# Fitting an antibody to a site of mixed charge on a U-box protein

This site asked one binding surface to handle several kinds of chemistry. An acidic loop ran into a largely nonpolar one, with positively charged and aromatic side chains close by. A binder had to cover the nonpolar parts without burying a charge or a polar backbone group that had no partner. The target was a U-box domain-containing protein from Emiliania huxleyi, and the binder was an antibody Fv.

Target sequence: MPARSRAQLEVPRDERRAAEAQGPSSAAEAPAPREEEPPADFICPITTELMSDPVMAADGHSYERSAIERWLATKSTSPMTGEALVHSFLAPNHTLRRMIREWEEANAR

Starting design: VH: EVKLQESGGGLVQPGGSMKLSCVASGFTLSDYAMSWVRQSPEKGLEWVAEINNEVLDSATHYAESVKGKFIISRDDSKSRLYLQMNSLRAEDTGIYYCVLLEFKGKYMHYWGQGTSVTVSS VL: DIQLTQSPAFMAASPGEKVTITCSVSSSVRYSFRHWYQQKSETSPKPWIYGTSNLVSGVPVRFSGSGSGTSYSLTISSMEAEDAATYYCQQARRGSSTFGGGTKLEIK

A model of the two together, with the target as the first chain:
């Protein structure tokens, strides 16, 4: 059963962004420990690198803006699922951008 | 259904050359990064090379052990991945797998059945 | 550069026994990913666990992955006959990848 289901991978990522926008304040949290493996949700599916300018596509997944723009220049499918996208509009994901920057600063050097 | 089928292996003398091919079906090859991985009893699994998708300009990377003698390439219009192997030595002997790298880039989602390469006189 | 030391190289376990296979990385590498693959005789490797702890679709829940820093492991909570296989760890990083030497796991 090695095949990765498109539905499995899509659902957890889409749900996380909405929850984080409404989540609790981080004011009382201890500093995050340093980690070498980035959270999976911070990685662009196209580039396989941490995103610096995450945008959400019609499939509900976030991508590096420059990568998904190049993708959509010649393709109309989701990089995650291979299914057709209903539109090509890209929405900035400011919450994810902040979380990635904070994670990166905590683990940088 | 994703399928990867390698071919082009066989017996080759030391110093010789060989070109492996991988036919991909069930997905659009240009959308994905691809890799070659080899396996031998002595070394187990060993990553050989990768080539990124079209959006990343099909950028290539090689294991230090093959840099300068192997060339990975792709022909997306024919749904084929290639590995040109030059200056072959006994330690290049093994089963060579064509691998689809998907989501997260370094995760080897689908593997072909492998093609056997033997470098011996 | 990076070496993965996988242990044990060989192990046998009785049905129901807990199994732990460990992979040690010679040095911690930023922005790297840790994966596991299962390979049965005369077949190609199959992805099994990705990103340290995420089970590939279809992998039985008795499998788990954990670890941080330079050490990570694959655990089978209760060995079953179908789990007999060779397991490989992998560290993937920008432009490079390294595999462990493998663990041959047999059923007693």
């Amino acid at each position: 059963m090695p095949a990765r289901s498109r539905a499995q991978l899509e659902v957890p990522r889409d749900e996380r962004r909405a929850a984080e926008a409404q989540g609790p304040s981080s004011a009382a949290e201890a500093p995050a420990p340093r980690e070498e493996e980035p959270p999976a949700d911070f990685i662009c599916p196209i580039t396989t690198e941490l995103m610096s300018d995450p945008v959400m596509a019609a499939d509900g997944h976030s991508y590096e803006r420059s990568a998904i723009e190049r993708w959509l220049a010649t393709k109309s499918t989701s990089p995650m699922t291979g299914e057709a996208l209903v539109h090509s509009f890209l929405a900035p994901n400011h919450t994810l951008r902040r979380m990635i920057r904070e994670w990166e600063e905590a683990n940088a050097r | 259904e994703v399928k990867l089928q390698e071919s082009g292996g066989g017996l080759v003398q030391p110093g010789g050359s060989m070109k492996l091919s991988c036919v991909a079906s069930g997905f659009t090859l240009s959308d994905y990064a691809m890799s070659w991985v080899r396996q031998s009893p002595e070394k187990g699994l060993e990553w050989v090379a990768e080539i990124n998708n079209e959006v990343l300009d099909s950028a290539t990377h090689y294991a230090e052990s093959v840099k300068g003698k192997f060339i990975i390439s792709r022909d997306d219009s024919k749904s084929r991945l290639y590995l040109q192997m030059n200056s072959l030595r006994a330690e290049d002997t093994g089963i060579y797998y064509c691998v689809l790298l998907e989501f997260k880039g370094k995760y080897m989602h689908y593997w072909g059945q492998g093609t056997s390469v033997t470098v011996s006189s | 550069d990076i070496q993965l030391t996988q242990s044990p190289a060989f192990m046998a376990a009785s049905p129901g026994e807990k199994v732990t296979i460990t992979c040690s990385v010679s040095s911690s590498v930023r922005y790297s990913f840790r994966h596991w693959y299962q390979q049965k005789s005369e077949t190609s490797p199959k992805p099994w666990i990705y990103g340290t702890s995420n089970l590939v679709s279809g992998v039985p829940v008795r499998f788990s992955g954990s670890g941080s820093g330079t050490s990570y492991s694959l655990t089978i909570s209760s060995m079953e006959a179908e789990d007999a296989a060779t397991y490989y760890c992998q560290q993937a990083r920008r432009g490079s990848s390294t595999f462990g030497g493998g663990t041959k796991l047999e059923i007693k």

All structures and outcomes here were computed, with each verdict resting on a predicted interface and none on an experiment. Binder residues are marked heavy or light and numbered sequentially along each chain, rather than by an antibody numbering scheme.

In the starting model, the heavy chain met the target's R70 and K75 with acidic side chains and its P45, I46 and T47 with nonpolar ones. The light chain lay along target E36 to P38 and reached target I43, L50 and W103.

## The edge of CDR-L1 and the tip of CDR-H3

In the first round, once light S28G was in the sequence, predicted affinity was about the same. The serine, in CDR-L1, had rested against target E36 and hydrogen bonded to it, whereas glycine only grazed that residue in a different pose. An exposed hydrogen bond competes with water, which may explain why this one seemed dispensable. The starting design was retained.

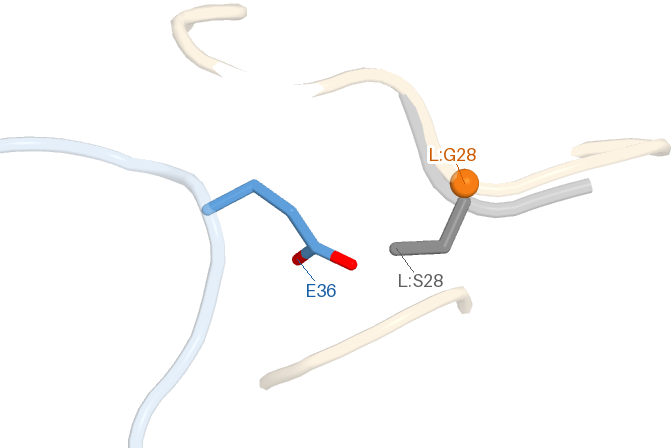
Light S28G beside target E36, with the old side chain in gray, the new one in orange and target residues in blue. Dashes in these pictures mark polar contacts in a single prediction; some don't hold up in repeat predictions, and the text doesn't count them.

Heavy F103M was tried next, and binding to the target rose, per the model. The phenylalanine in CDR-H3 had packed against target L9, P45 and M80. Methionine kept target P45 and reached target P79, with the antibody in a different pose. A flexible nonpolar chain may have suited that arrangement, although the contacts alone did not explain the gain. This became the best design so far.

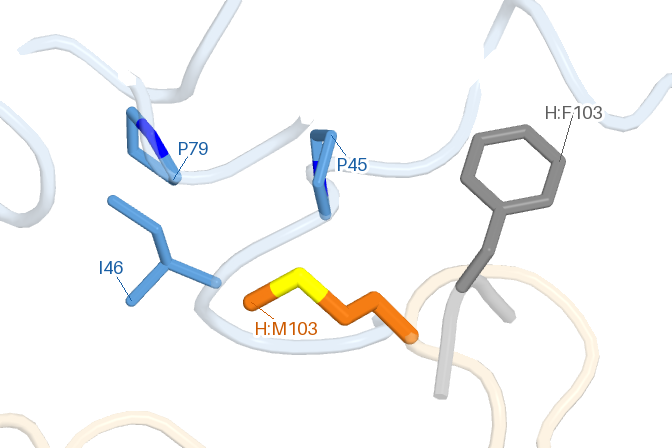
Heavy F103M with target P45, I46 and P79.

## CDR-H2 and the two CDR1 loops

Under heavy N53F, predicted affinity for the target went down sharply. The asparagine in CDR-H2 had hydrogen bonded to the backbone of target I46, and the variant could not be placed on the target with any confidence. A phenyl ring cannot make that bond and needs more room, so a lost polar partner, crowding or both were plausible causes. The asparagine stayed.

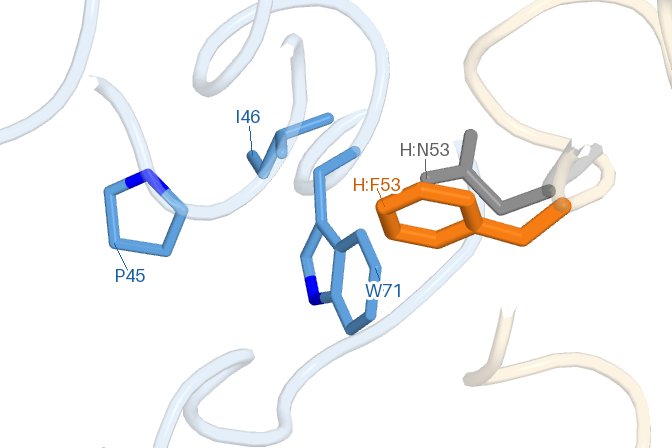
Heavy N53F laid onto the earlier design's pose, with target P45, I46 and W71.

The light S32I mutant showed diminished target binding in the prediction. This CDR-L1 serine had only brushed target E37 and P38. With isoleucine the pose shifted and the residue's backbone hydrogen bonded to that of target E36, but light R34 lost its backbone hydrogen bond to target E37. The branched side chain may have disturbed how the loop lay along the acidic stretch, and the edit was dropped.

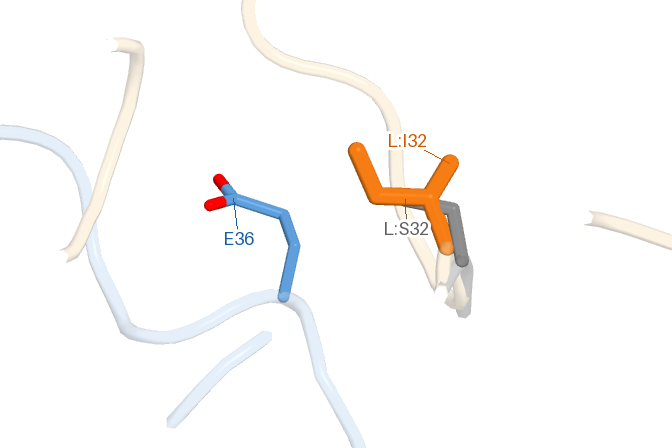
Light S32I with target E36.

The model suggested that heavy Y32N enhanced recognition of the target. The tyrosine in CDR-H1 had made only glancing contact with target P79, and the asparagine made no lasting contact at all. As the pose shifted, however, heavy E54 came to rest against target K75, and heavy M103 against target M80. The benefit therefore looked indirect, perhaps because a smaller neutral residue let neighboring loops settle. The edit joined heavy F103M in the best design so far.

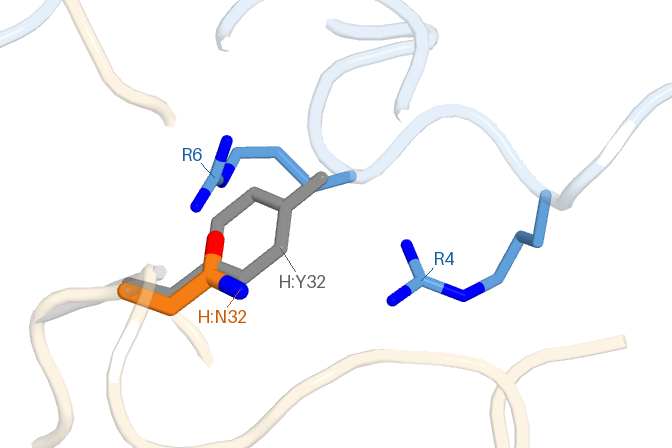
Heavy Y32N with target R4 and R6.

## The light chain along the acidic loop, and CDR-H2 at target T47

When light G51K was introduced into the best design so far, predicted binding was weakened. The glycine in CDR-L2 had scarcely touched target E37. Lysine might seem a natural partner for that glutamate, but it formed no salt bridge and instead lay against target A40 in a shifted pose. The position may have had little room for a side chain, and glycine was kept.

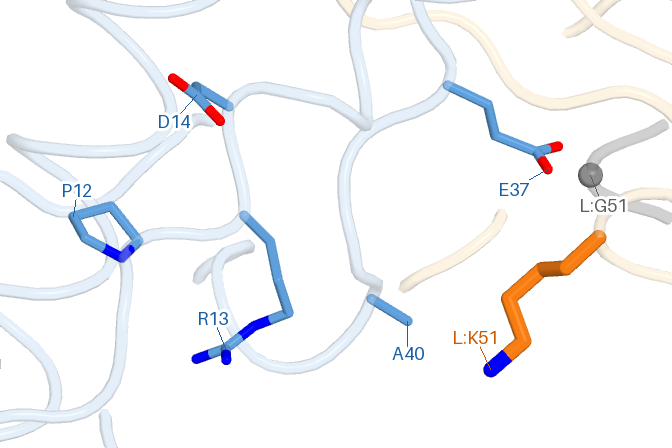
Light G51K with target P12, R13, D14, E37 and A40.

With light S28F in the sequence, affinity was predicted to be essentially unchanged. The serine by then only skimmed target E36, while the phenylalanine packed against target E35 and E36 as the pose moved. Laying a ring on flexible, charged side chains probably buried little useful nonpolar surface. The edit was not carried forward.

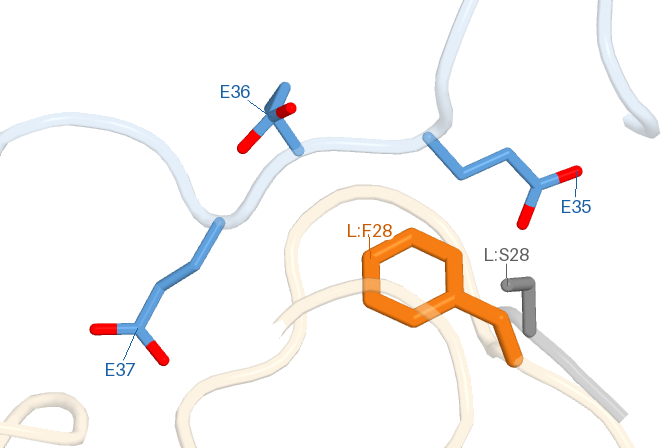
Light S28F with target E35, E36 and E37.

A round with heavy L56H saw binding drop in the model. Both leucine and histidine at this CDR-H2 position packed against target T47, and the shifted pose also brought light S28 against target E35. Since the contact survived, its quality may have been the difference: leucine can cover a threonine methyl group without burying polar ring nitrogens. Leucine remained.

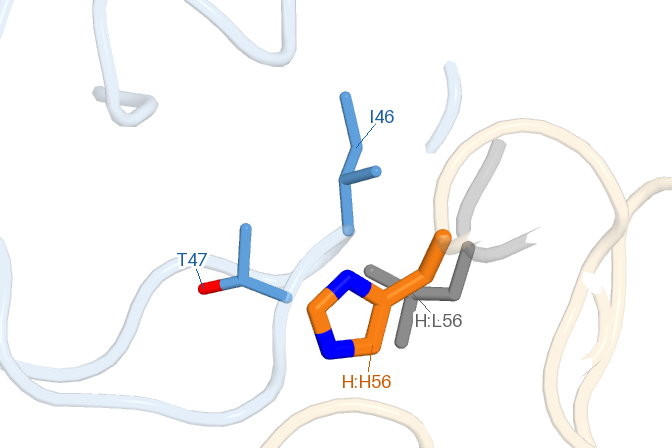
Heavy L56H with target I46 and T47.

Under light S28N, computed affinity held steady. The serine's faint contact with target E36 gave way to no persistent contact, and the pose moved somewhat. Glycine, phenylalanine and asparagine had now all made little difference here, suggesting a tolerant position at the rim of the interface. The best design so far kept its serine.

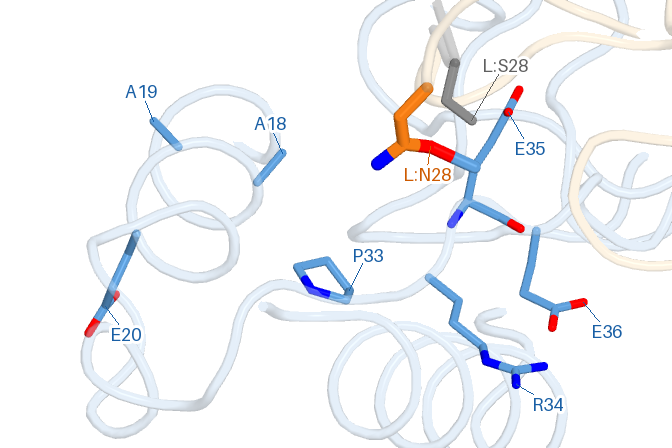
Light S28N with target A18, A19, E20, P33, R34, E35 and E36.

For the light G51V mutant, predicted binding was diminished. Where glycine had hardly met target E37, valine packed against target E37 and A40. In the shifted pose, light R30 gained packing and a backbone hydrogen bond with target E36, and light R34 packed against target E37, but heavy M103 left target M80.

Both a long charged residue and a short nonpolar one had thus fared worse than glycine. The loop may have needed glycine's small size or its backbone freedom, and the added contacts did not compensate. Valine was not adopted.

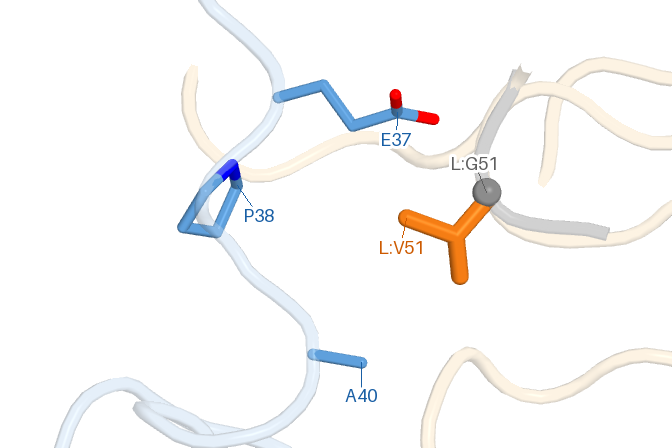
Light G51V with target E37, P38 and A40.

## CDR-H1 and the residues around CDR-H3

The model suggested that heavy N32D severely hindered recognition of the target. Neither asparagine nor aspartate held a steady contact, yet the pose shifted, heavy E54 stopped packing against target K75, and heavy M103 lost target P79 and M80. Because the two side chains are almost the same size, smallness alone could not explain the earlier gain over tyrosine. A negative charge was probably unwelcome here, possibly because the heavy loops were already acidic. Asparagine was retained.

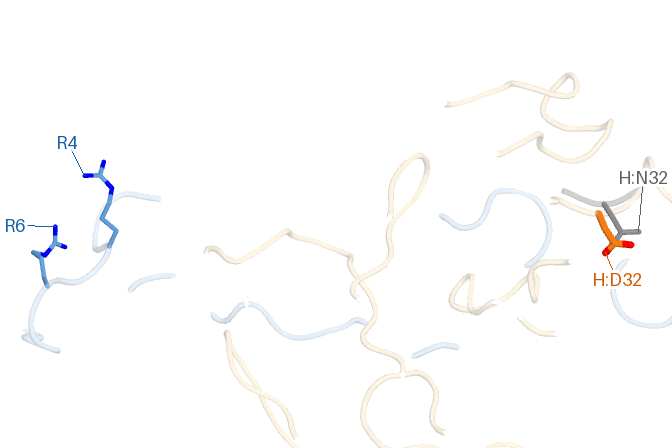
Heavy N32D with target R4 and R6.

When heavy E102L went into the best design so far, modelled binding was weakened. Neither residue at this CDR-H3 position stayed in touch with the target. Its neighbors were affected as the pose moved, with heavy M103 losing target M80 and heavy K104 losing target P45. The glutamate may have helped to shape the loop, though its target contacts offered no explanation. The edit was set aside.

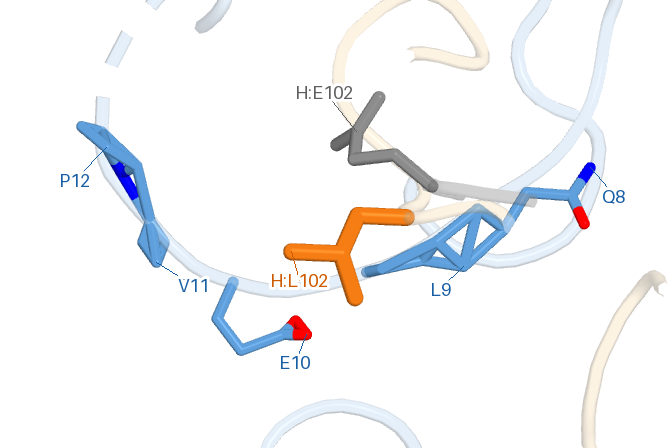
Heavy E102L with target Q8, L9, E10, V11 and P12.

Once heavy D31E + A33F were in the sequence, predicted affinity was higher. In CDR-H1, heavy E31 preserved the aspartate's packing against target W71 and K75 and its salt bridge to that lysine. Heavy F33 packed against target T48, where alanine had made no steady contact. The pose shifted, and light Y31 gained a hydrogen bond to target E104, while heavy E54 lost its packing on target K75 and heavy M103 lost target P79 and M80.

The ring may have filled a gap, and the longer acid may have eased the reach to the lysine. Neither edit was tested alone, so the gain belonged to the pair, and both were carried forward.

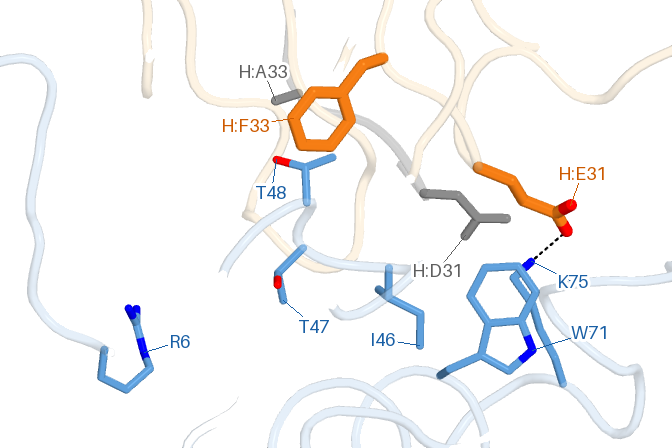
Heavy D31E + A33F with target R6, I46, T47, T48, W71 and K75.

## Target E49, L50 and the P45 patch

Light R94F was tried, and binding held steady, per the model. The arginine in CDR-L3 had packed against target E49 and formed a salt bridge with it, while phenylalanine found no stable contact in the shifted pose. The ion pair apparently contributed little overall, as can happen when both charges are well solvated apart. With nothing gained, arginine stayed.

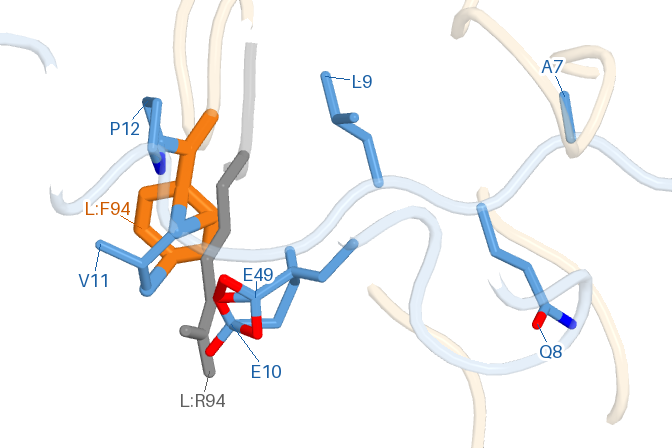
Light R94F with target A7, Q8, L9, E10, V11, P12 and E49.

Under light Y31E, predicted affinity fell steeply. This CDR-L1 tyrosine had packed against target L50 and W103 and hydrogen bonded to target E104. The glutamate variant yielded no reliable pose. It probably failed to cover the nonpolar surface while also bringing a negative charge close to the target's own acids. Tyrosine was kept.

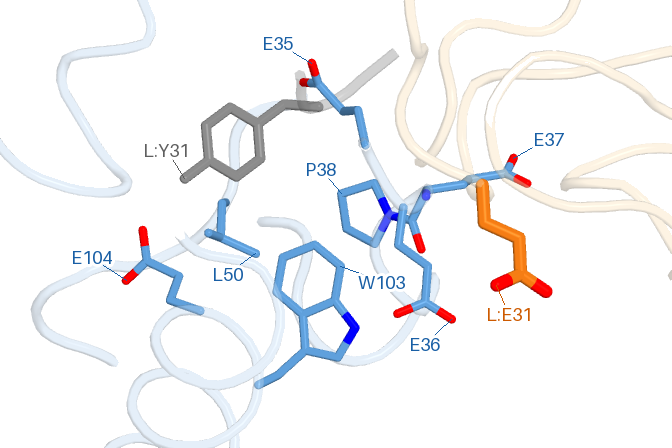
Light Y31E laid onto the earlier design's pose, with target E35, E36, E37, P38, L50, W103 and E104.

The heavy M103F mutant showed enhanced target binding in the prediction. Methionine had by then been lying against target P45, I46 and T48. Phenylalanine packed against target I43, P45 and M80, and heavy K104 lost its contact with target P45 as the pose shifted.

This edit restored the starting residue, so the preference between the two had reversed after CDR-H1 changed. The altered loop may have positioned the ring better over the nonpolar patch. The variant became the best design so far.

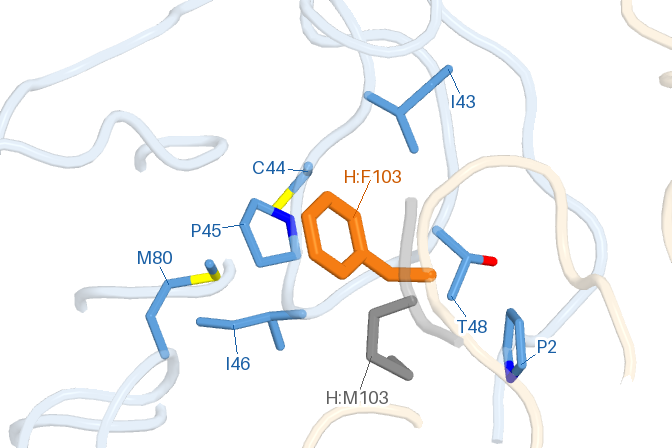
Heavy M103F with target P2, I43, C44, P45, I46, T48 and M80.

## The resulting interface

The best design overall differed from the start only by heavy D31E + Y32N + A33F, all in CDR-H1. It was predicted to bind far better than the starting design, and its interface was modelled with confidence.

Final design: VH: EVKLQESGGGLVQPGGSMKLSCVASGFTLSENFMSWVRQSPEKGLEWVAEINNEVLDSATHYAESVKGKFIISRDDSKSRLYLQMNSLRAEDTGIYYCVLLEFKGKYMHYWGQGTSVTVSS VL: DIQLTQSPAFMAASPGEKVTITCSVSSSVRYSFRHWYQQKSETSPKPWIYGTSNLVSGVPVRFSGSGSGTSYSLTISSMEAEDAATYYCQQARRGSSTFGGGTKLEIK

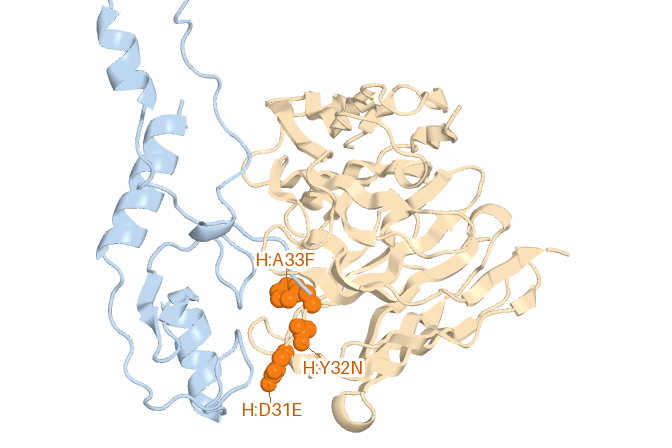
The whole final complex, with the target in pale blue, the binder in pale orange and the side chains that differ from the start as orange spheres.

## What this target wants from a binder

The predictions favored anchors matched closely to the local chemistry. Light Y31 offered a ring to target L50 and W103 and a hydroxyl to target E104. Heavy N53 supplied a compact polar partner for the backbone of target I46, and heavy L56 gave aliphatic cover to target T47. Heavy position 103 met target P45 with a sizeable nonpolar side chain, with phenylalanine preferred alongside the final CDR-H1.

In that loop, the models favored neutral asparagine at heavy 32, together with the pairing of an acid at heavy 31 for target K75 and a ring at heavy 33 for target T48. Heavy E54 and D57 also formed salt bridges with target K75 and R70, respectively, and heavy V55 packed against target I46, A67 and R70, but these positions were never varied.

The predictions argued most strongly against an acid at light 31 or heavy 32 and a bulky ring at heavy 53. They also disfavored enlarging light G51 or S32, histidine at heavy 56, and leucine in place of heavy E102. Light positions 28 and 94 tolerated the substitutions tried without benefit, and extra contacts along the target's acidic loop did not by themselves improve predicted binding.